# Teaching a Nanobody to Hold a Strand Edge and a Histidine

The target is a DUF4258 domain-containing protein from a Deltaproteobacteria bacterium, a member of a family named for its unknown function. The binder is a nanobody, a single antibody domain that usually grips its target through three loops, CDR1, CDR2 and CDR3. Residue numbers simply count along each chain.

Target sequence: MGAGQLVEINKRLEPDEATKVISDIVRHGGEIVLSRHCRNRMNERNLSMHDLLAVLLNGVVEGSPEYSKEHEQYRYKVTGQTIDSGKATAVTVILNHRSILIVTVY

Starting nanobody: EVQLVESGGGLVQTGGSLRLSCTASGSISRFGFMGWYRQVPGTQYELVAGIYRSGLKLYEDSVKGRFTISRDNAKNTLYLQMNSLKPEDTGMYYCAGLNSNEEVESWGQGTQVTVSS

This is the structural model for those sequences.
């Protein structure tokens, strides 16, 4: 997906499309917002920001997106490898074409 | 070694704004990540906002939409624009520069932000 292409983020994206949108935001200097719950979960799992970035950059959206009434947008489960070859899932909301919110990790 | 000095803190009413500056004694492009951290006495340091060398920005959810991090490599300065301040934003704010291993290379002395109701 090119940097100049706009995606309609308020609709449900196919897993492949969501994967590309999320990784492009991270790769091209976008914004990541972390919830307090997500930070607590990362600490509980001993996951670093490098681990989270690895998942977001190289992971894939798995499963069906779930609509979140709280965020009025779909949640995408991005699963990928951590730095130490573990596995983690980041529950991600695309806020706009430049910004994502990480709701939680597991 | 690059020294970091914070400024711009102060006392402000709820709803007010402050702009924090972190001026480095040398090139900030050496840091893979720079961030603003805050501490309320008796608590651990909390990352408020950060910026990677690539320009990727990171925000804590509670400051989303109210705080904006930016940097000016030519001036070797990191900024935190803080709008719509709330009493919960009160704390000592520190600027830090980290290497690629997420280890702190430089840490400022801090600037106090106090938000009154």
């Amino acid at each position: 997906m090119g940097a100049g292409q706009l995606v309609e983020i308020n609709k449900r994206l196919e897993p492949d499309e969501a994967t590309k949108v999320i990784s492009d935001i991270v790769r091209h200097g976008g914004e990541i917002v972390l919830s307090r719950h997500c930070r607590n979960r990362m600490n509980e799992r001993n996951l670093s920001m490098h681990d989270l970035l690895a998942v977001l950059l190289n992971g894939v959206v798995e499963g069906s997106p779930e609509y979140s009434k709280e965020h009025e947008q779909y949640r995408y489960k991005v699963t990928g490898q951590t730095i130490d070859s573990g596995k983690a899932t980041a529950v991600t909301v695309i806020l706009n074409h430049r910004s994502i919110l990480i709701v939680t990790v597991y | 070694e690059v020294q970091l000095v914070e400024s711009g803190g102060g006392l402000v009413q709820t709803g007010g704004s402050l702009r924090l500056s972190c001026t480095a004694s040398g090139s900030i492009s050496r840091f893979g990540f720079m961030g603003w951290y805050r501490q309320v006495p008796g608590t651990q340091y909390e990352l408020v906002a950060g910026i990677y060398r690539s320009g990727l920005k990171l925000y804590e959810d509670s400051v989303k939409g109210r705080f904006t991090i930016s940097r000016d490599n030519a001036k070797n300065t990191l900024y935190l624009q803080m709008n719509s301040l709330k009493p919960e934003d009160t704390g000592m704010y520190y600027c830090a520069g980290l290497n690629s291993n997420e280890e702190v290379e430089s840490w400022g002395q801090g600037t106090q932000v106090t938000v009154s109701s």

In the starting model, CDR2 does much of the holding. Lys57 and Tyr59 pair backbone to backbone with the target's Gly30, Ile32 and Leu34, so this stretch of the nanobody lines up along a target strand. Around that pairing, Leu56 and Leu58 sit against greasy target residues such as Val26, Ile32, Met49 and Leu53, and Tyr52 also rests on Leu53. From CDR3, Glu102 reaches the target's His50. Framework residues beside CDR2, including Glu60, Asp61 and Lys64, add contacts at the edge.

Every structure and every verdict here comes from computation; no binding was measured. Each trial alters the best design so far, called the reference, and a change is carried forward only if it is predicted to improve on it.

## Trial 1: E102D

The first substitution shortens an acid in CDR3. Glu102 of the binder hydrogen-bonds to both the side chain and the backbone of the target's His50, and lies against that residue too. Aspartate keeps the negative charge on a side chain one carbon shorter.

Per the model, E102D probably lowers affinity for the target. The reference stays as it was. The model settles on no reliable placement for Asp102, so its contacts can't be read. One possible reason is reach: in this background, the shorter acid may not extend to His50 as well.

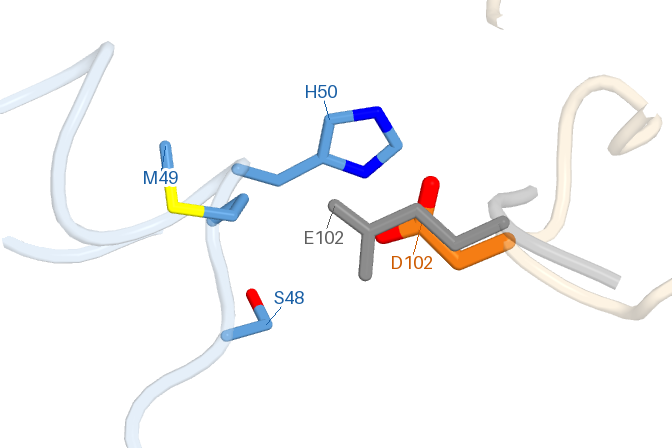
Close-up of E102D, with the target's Ser48, Met49 and His50. Dashes in these pictures mark polar contacts in a single prediction; a bond that most other predictions lack is treated as absent in the text.

## Trial 2: Y59N and N101G

Two substitutions arrive together. In CDR2, Tyr59 covers the target's Glu31 while its backbone pairs with Ile32 and Leu34; asparagine is smaller and has no ring. In CDR3, Asn101 has no lasting contact with the target, and glycine removes its side chain altogether.

Per the model, binding after Y59N and N101G, relative to the reference, moves downward. Neither change is kept. Neither new residue is placed with confidence. Losing the broad tyrosine ring could plausibly hurt, but the glycine may also contribute, and this trial can't separate them.

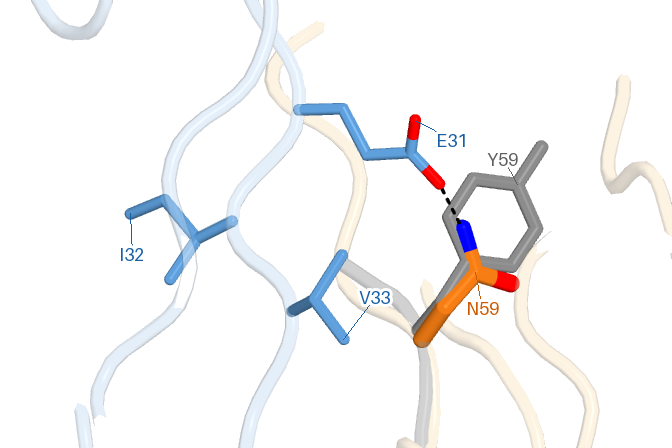
Close-up of Y59N, with the target's Glu31, Ile32 and Val33.

## Trial 3: F33L and L58I

Another pair. Phe33, in CDR1, makes no steady contact with the target, and leucine replaces its ring with a smaller greasy chain. Leu58, in CDR2, nestles against Ile32, Leu34 and Met49; isoleucine is equally greasy but branches closer to the backbone.

F33L with L58I — predicted call: far better. Both substitutions enter the reference. Ile58 keeps Leu34 and Met49 but gives up Ile32, while Leu33 still has no steady partner. The visible gain is elsewhere: Glu102 now also contacts Met49 and hydrogen-bonds to its backbone. The smaller residue at 33 may let the loops settle differently, but that is an inference, and the credit belongs to the pair.

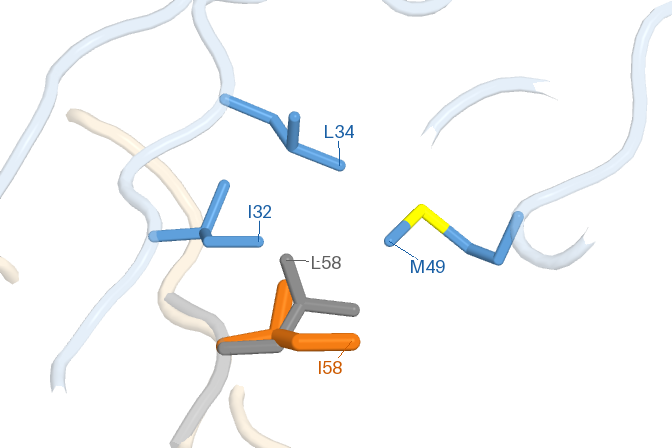
Close-up of L58I, with the target's Ile32, Leu34 and Met49.

## Trial 4: K57Y

Lys57 is part of the CDR2 strand pairing. Its backbone bonds with the backbones of Gly30 and Ile32, and its side chain lies along the target's Glu31. Tyrosine swaps a flexible, positively charged chain for a bulky, neutral ring.

For the K57Y variant, binding to the target probably deteriorates, and by a large margin. Lys57 stays. The model gives no dependable position for Tyr57. A likely factor is the loss of a positive charge beside the acidic Glu31, though the added bulk could matter as well.

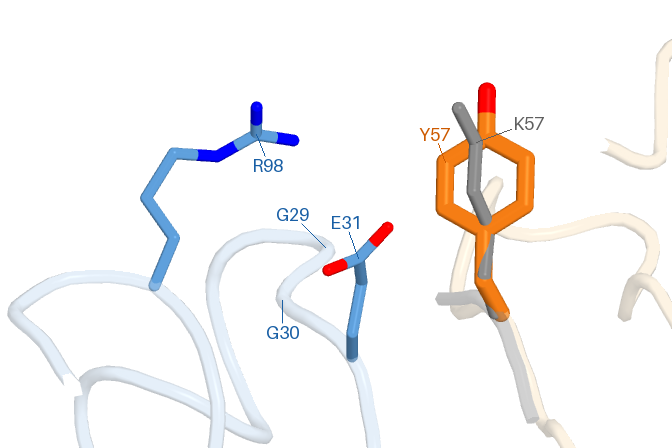
Close-up of K57Y, with the target's Gly29, Gly30, Glu31 and Arg98.

## Trial 5: Y52F

Tyr52, in CDR2, leans on the target's Leu53. Phenylalanine is the same ring without the hydroxyl group, so this substitution removes polarity and little else.

Per the model, Y52F probably boosts affinity for the target. Phe52 joins the reference. It now touches Met49 and His50 as well as Leu53, and Leu33 picks up Met49. There are costs: Leu56 lets go of Gly29 and Leu53, and a backbone hydrogen bond from Ser100 to His50 disappears. A purely greasy ring probably suits the Met49 and Leu53 surface better than one carrying a polar group.

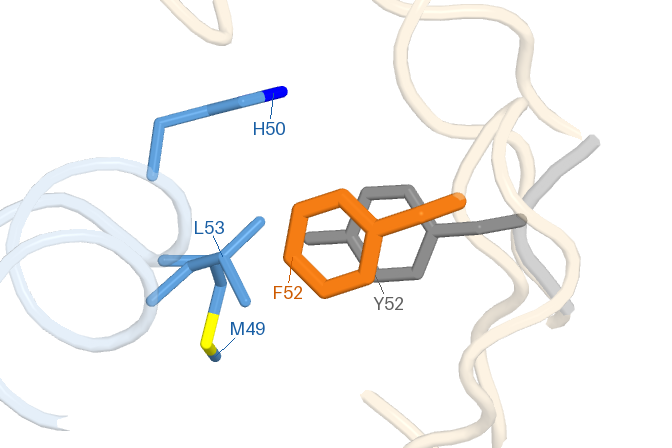
Close-up of Y52F, with the target's Met49, His50 and Leu53.

## Trial 6: S100F

Ser100 sits in CDR3 and, in the current reference, has no steady contact with the target. Phenylalanine puts a large aromatic ring where there was a small polar side chain.

Per the model, binding after S100F, relative to the reference, moves neither up nor down. The serine is retained. Phe100 only grazes His50, which fits the flat result: extra greasy surface offers little if it finds almost nothing to cover.

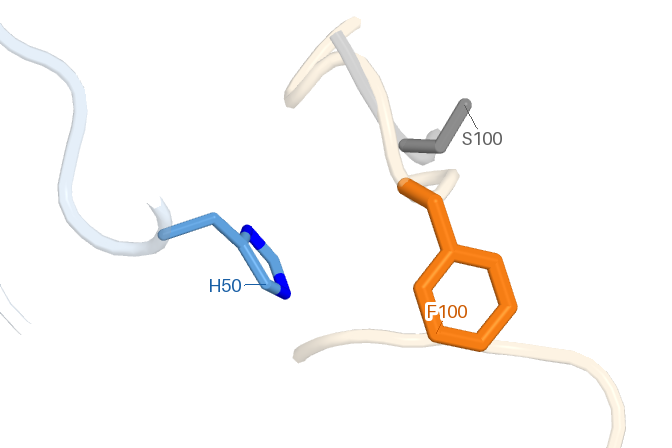
Close-up of S100F, with the target's His50.

## Trial 7: Y59D

Back to CDR2, where Tyr59 still covers Glu31 and pairs through its backbone with Ile32 and Leu34. Aspartate is small and negatively charged.

Y59D — predicted call: far worse. Tyr59 remains. No trustworthy pose emerges for Asp59. The chemistry suggests a reason: the substitution removes the ring and puts a negative charge near Glu31, which is negative itself, so the two would be expected to repel.

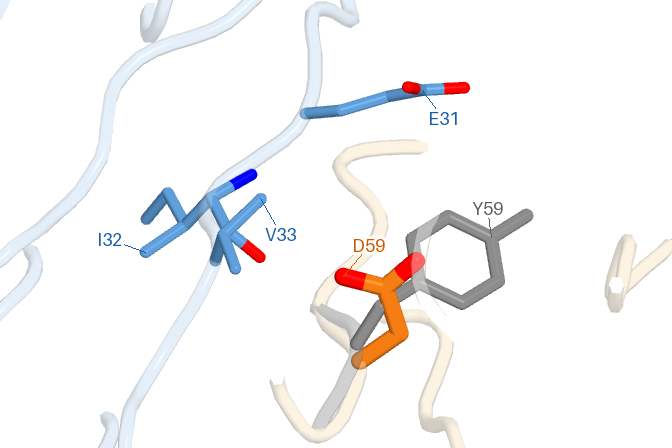
Close-up of Y59D, laid onto the earlier design's pose, with the target's Glu31, Ile32 and Val33.

## Trial 8: E102D

This substitution was tried at the outset, but the surroundings have changed: the reference now carries Leu33, Phe52 and Ile58. Here Glu102 contacts Ser48, Met49 and His50, and hydrogen-bonds to the backbones of Met49 and His50 and to the His50 side chain.

For the E102D variant, binding to the target probably improves. Asp102 enters the reference. It keeps its hydrogen bonds to the Met49 backbone and the His50 side chain, as well as its contact with Ser48 and Met49. It loses the bond to the His50 backbone, while Ser100 regains a backbone hydrogen bond to that same histidine. The shorter acid may fit more neatly in this background, but the contacts only partly explain the gain. The same swap can be expected to hurt in one context and help in another.

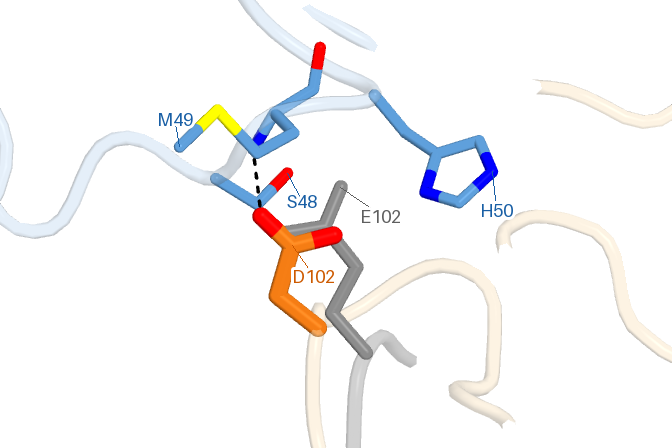
Close-up of E102D, with the target's Ser48, Met49 and His50.

## Trial 9: N101R

Asn101, next door in CDR3, makes only fleeting contact with Ser48 and His50. Arginine is much longer and positively charged.

Per the model, N101R probably boosts affinity for the target. Arg101 is carried forward. It forms a salt bridge with the target's Asp84, a partner the asparagine did not engage, while Ile58 loses its contact with Met49. Pairing opposite charges is the likeliest source of the gain.

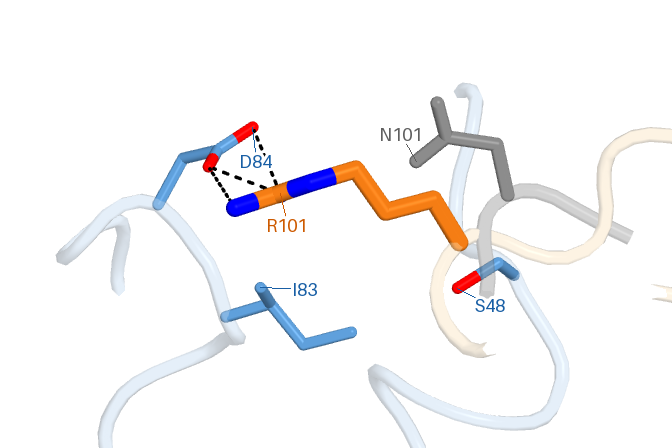
Close-up of N101R, with the target's Ser48, Ile83 and Asp84.

## Trial 10: F52P

Phe52 touches Met49, His50 and Leu53. Proline is smaller, has no aromatic ring, and stiffens the backbone.

Per the model, binding after F52P, relative to the reference, moves downward. Phe52 is kept. Pro52 holds on to Leu53 alone. Nearby, Leu47 loses Met49, and Ile58 trades Ile32 for Met49. The smaller side chain probably covers too little of the greasy patch.

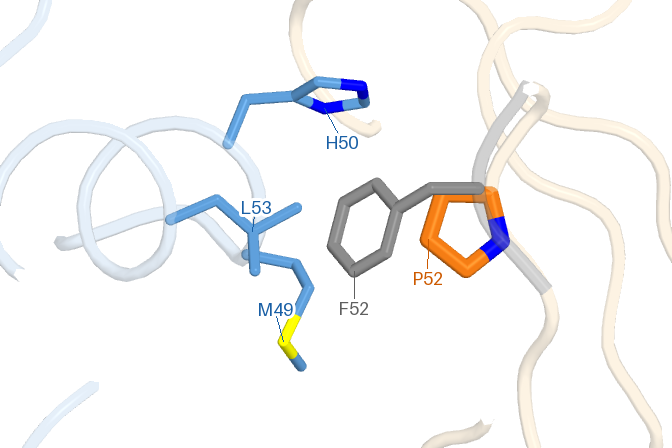
Close-up of F52P, with the target's Met49, His50 and Leu53.

## Trial 11: F52N

At the same position, facing the same three target residues, asparagine brings a small polar side chain.

F52N — predicted call: worse. The reference doesn't change. Asn52 has only a glancing contact with Leu53. Some neighbors gain: Leu33 reaches His50, Leu56 reaches Leu53, and Glu46 forms a salt bridge with Arg39. These don't appear to compensate for putting a polar group against a greasy surface.

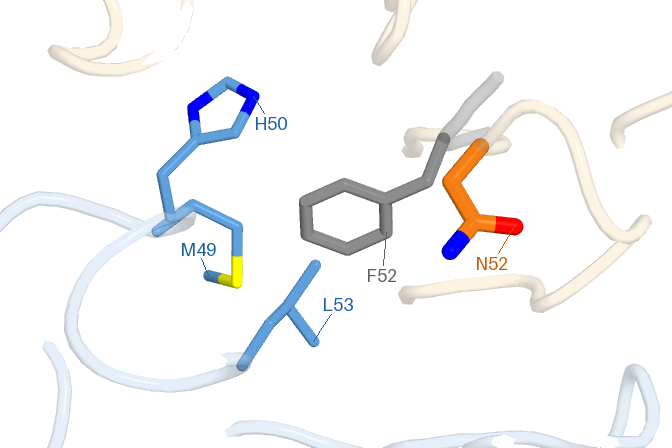
Close-up of F52N, with the target's Met49, His50 and Leu53.

## Trial 12: Y59W

Tyr59 still covers Glu31 and pairs with Ile32 and Leu34. Tryptophan stays aromatic but is larger.

For the Y59W variant, binding to the target probably deteriorates. Tyrosine holds its place. Trp59 reproduces every listed contact, and Glu46 even adds a salt bridge with Arg39, so the contacts don't account for the drop. The larger ring may simply fit less comfortably.

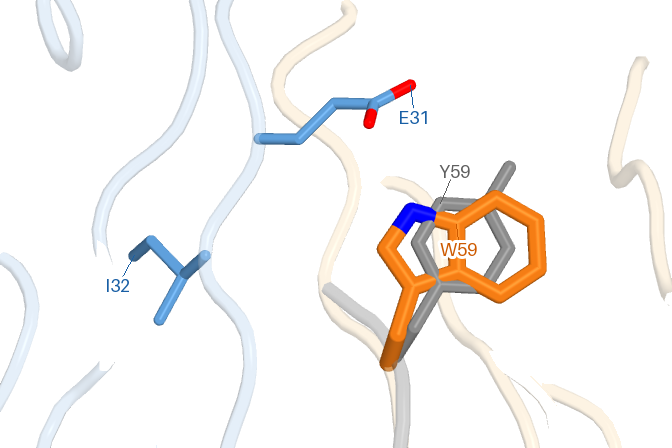
Close-up of Y59W, with the target's Glu31 and Ile32.

## Trial 13: L33I

Leu33, in CDR1, now rests on Met49. Isoleucine is the same size and just as greasy, with its branch moved.

Per the model, L33I probably does not alter affinity for the target. Leu33 stays. Ile33 touches His50 as well as Met49, Leu47 gains Arg39, and Ile58 gains Met49, yet the prediction doesn't shift. With size and greasiness matched, either residue seems to serve.

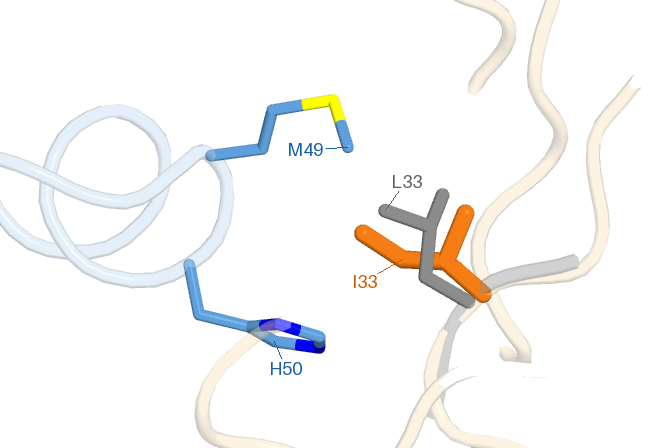
Close-up of L33I, with the target's Met49 and His50.

## Trial 14: F52L

Phe52 again, with its contacts to Met49, His50 and Leu53. Leucine keeps the greasy character but not the ring.

Per the model, binding after F52L, relative to the reference, moves downward. The phenylalanine remains. Leu52 keeps only Leu53. Ser100 gains contact with His50, but Leu47 loses Met49, and Ile58 swaps Ile32 for Met49. Greasiness alone seems insufficient here; the broader ring probably covers more.

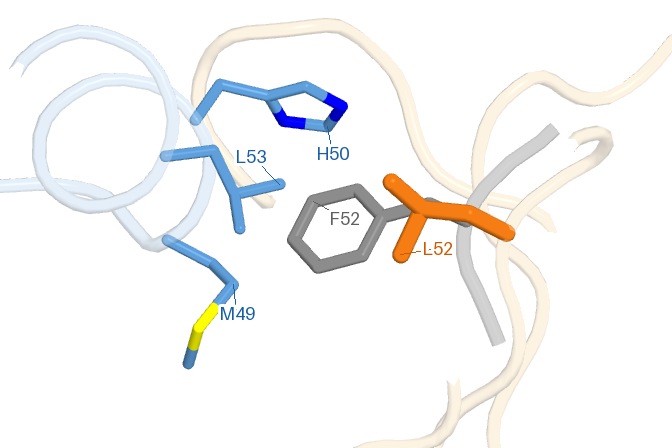
Close-up of F52L, with the target's Met49, His50 and Leu53.

## Trial 15: F52M

Methionine, placed at the same spot, is long, flexible and greasy, and could in principle reach all that Phe52 does.

F52M — predicted call: worse. Phe52 is retained once more. Met52 does touch Met49, His50 and Leu53, so its own contacts don't explain the result. Around it, Leu47 loses Met49 and Ile58 again exchanges Ile32 for Met49. The missing aromatic ring is one plausible reason.

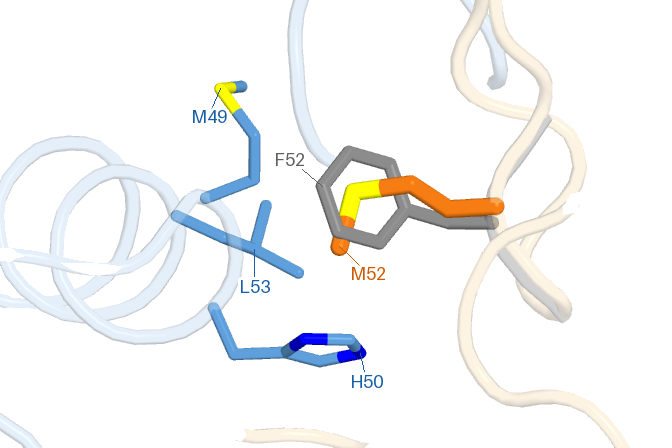
Close-up of F52M, with the target's Met49, His50 and Leu53.

## Trial 16: Y59N and N99F

The last trial pairs two substitutions. Y59N again removes the ring that covers Glu31, at the position whose backbone pairs with Ile32 and Leu34. In CDR3, N99F replaces an asparagine that just brushes His50 with a large aromatic residue.

For the variant with Y59N and N99F, binding to the target probably deteriorates, by a wide margin. Neither is adopted. The model is unsure where both new residues sit. Loss of the tyrosine ring is a reasonable suspect, but the share due to Phe99 can't be told apart.

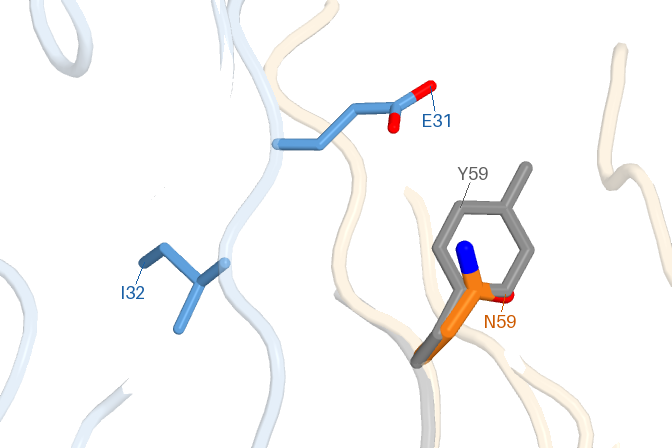
Close-up of Y59N, laid onto the earlier design's pose, with the target's Glu31 and Ile32.

## The final design

The best design is therefore the reference left standing after trial 9. It carries F33L, Y52F, L58I, N101R and E102D, and is predicted to bind far better than the starting nanobody.

Final nanobody: EVQLVESGGGLVQTGGSLRLSCTASGSISRFGLMGWYRQVPGTQYELVAGIFRSGLKIYEDSVKGRFTISRDNAKNTLYLQMNSLKPEDTGMYYCAGLNSRDEVESWGQGTQVTVSS

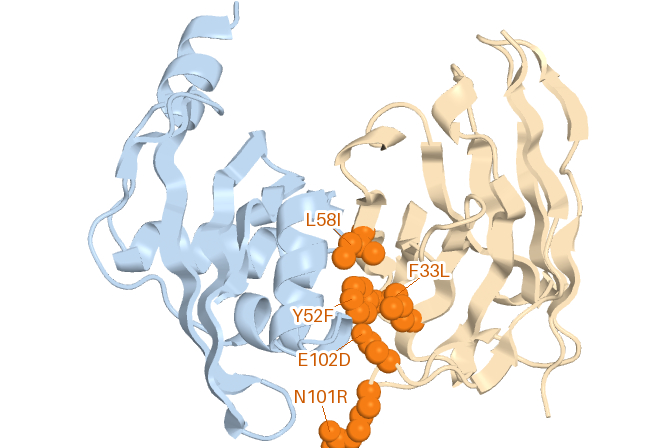
The whole final complex, target in pale blue and binder in pale orange, with the side chains that differ from the start as orange spheres.

## What this target wants from a binder

The predictions favor a CDR2 that pairs with the target strand around Gly30, Ile32 and Leu34. Binder position 59 wants tyrosine: aspartate and tryptophan were each predicted to be worse alone, and asparagine was worse in both pairs that included it. Position 57 favors lysine over tyrosine, the only alternative tried, in keeping with the acidic Glu31 nearby.

Position 52 faces the patch formed by Met49, His50 and Leu53, and wants a greasy aromatic ring. Phenylalanine is predicted to beat tyrosine, proline, asparagine, leucine and methionine, so avoid polar, small or ringless side chains there. Medium-sized greasy residues suit 33 and 58, although their large gain came as a pair; at 33, leucine and isoleucine look interchangeable.

In CDR3, an acid at 102 serves His50 and the Met49 backbone, but the better length depends on the surroundings, so a swap that fails early may merit a second try. A positive charge at 101 is favored for meeting Asp84. Bulk at 100 appears to add nothing. Above all, the predictions advise against placing a negative charge beside Glu31 or giving up the tyrosine that covers it.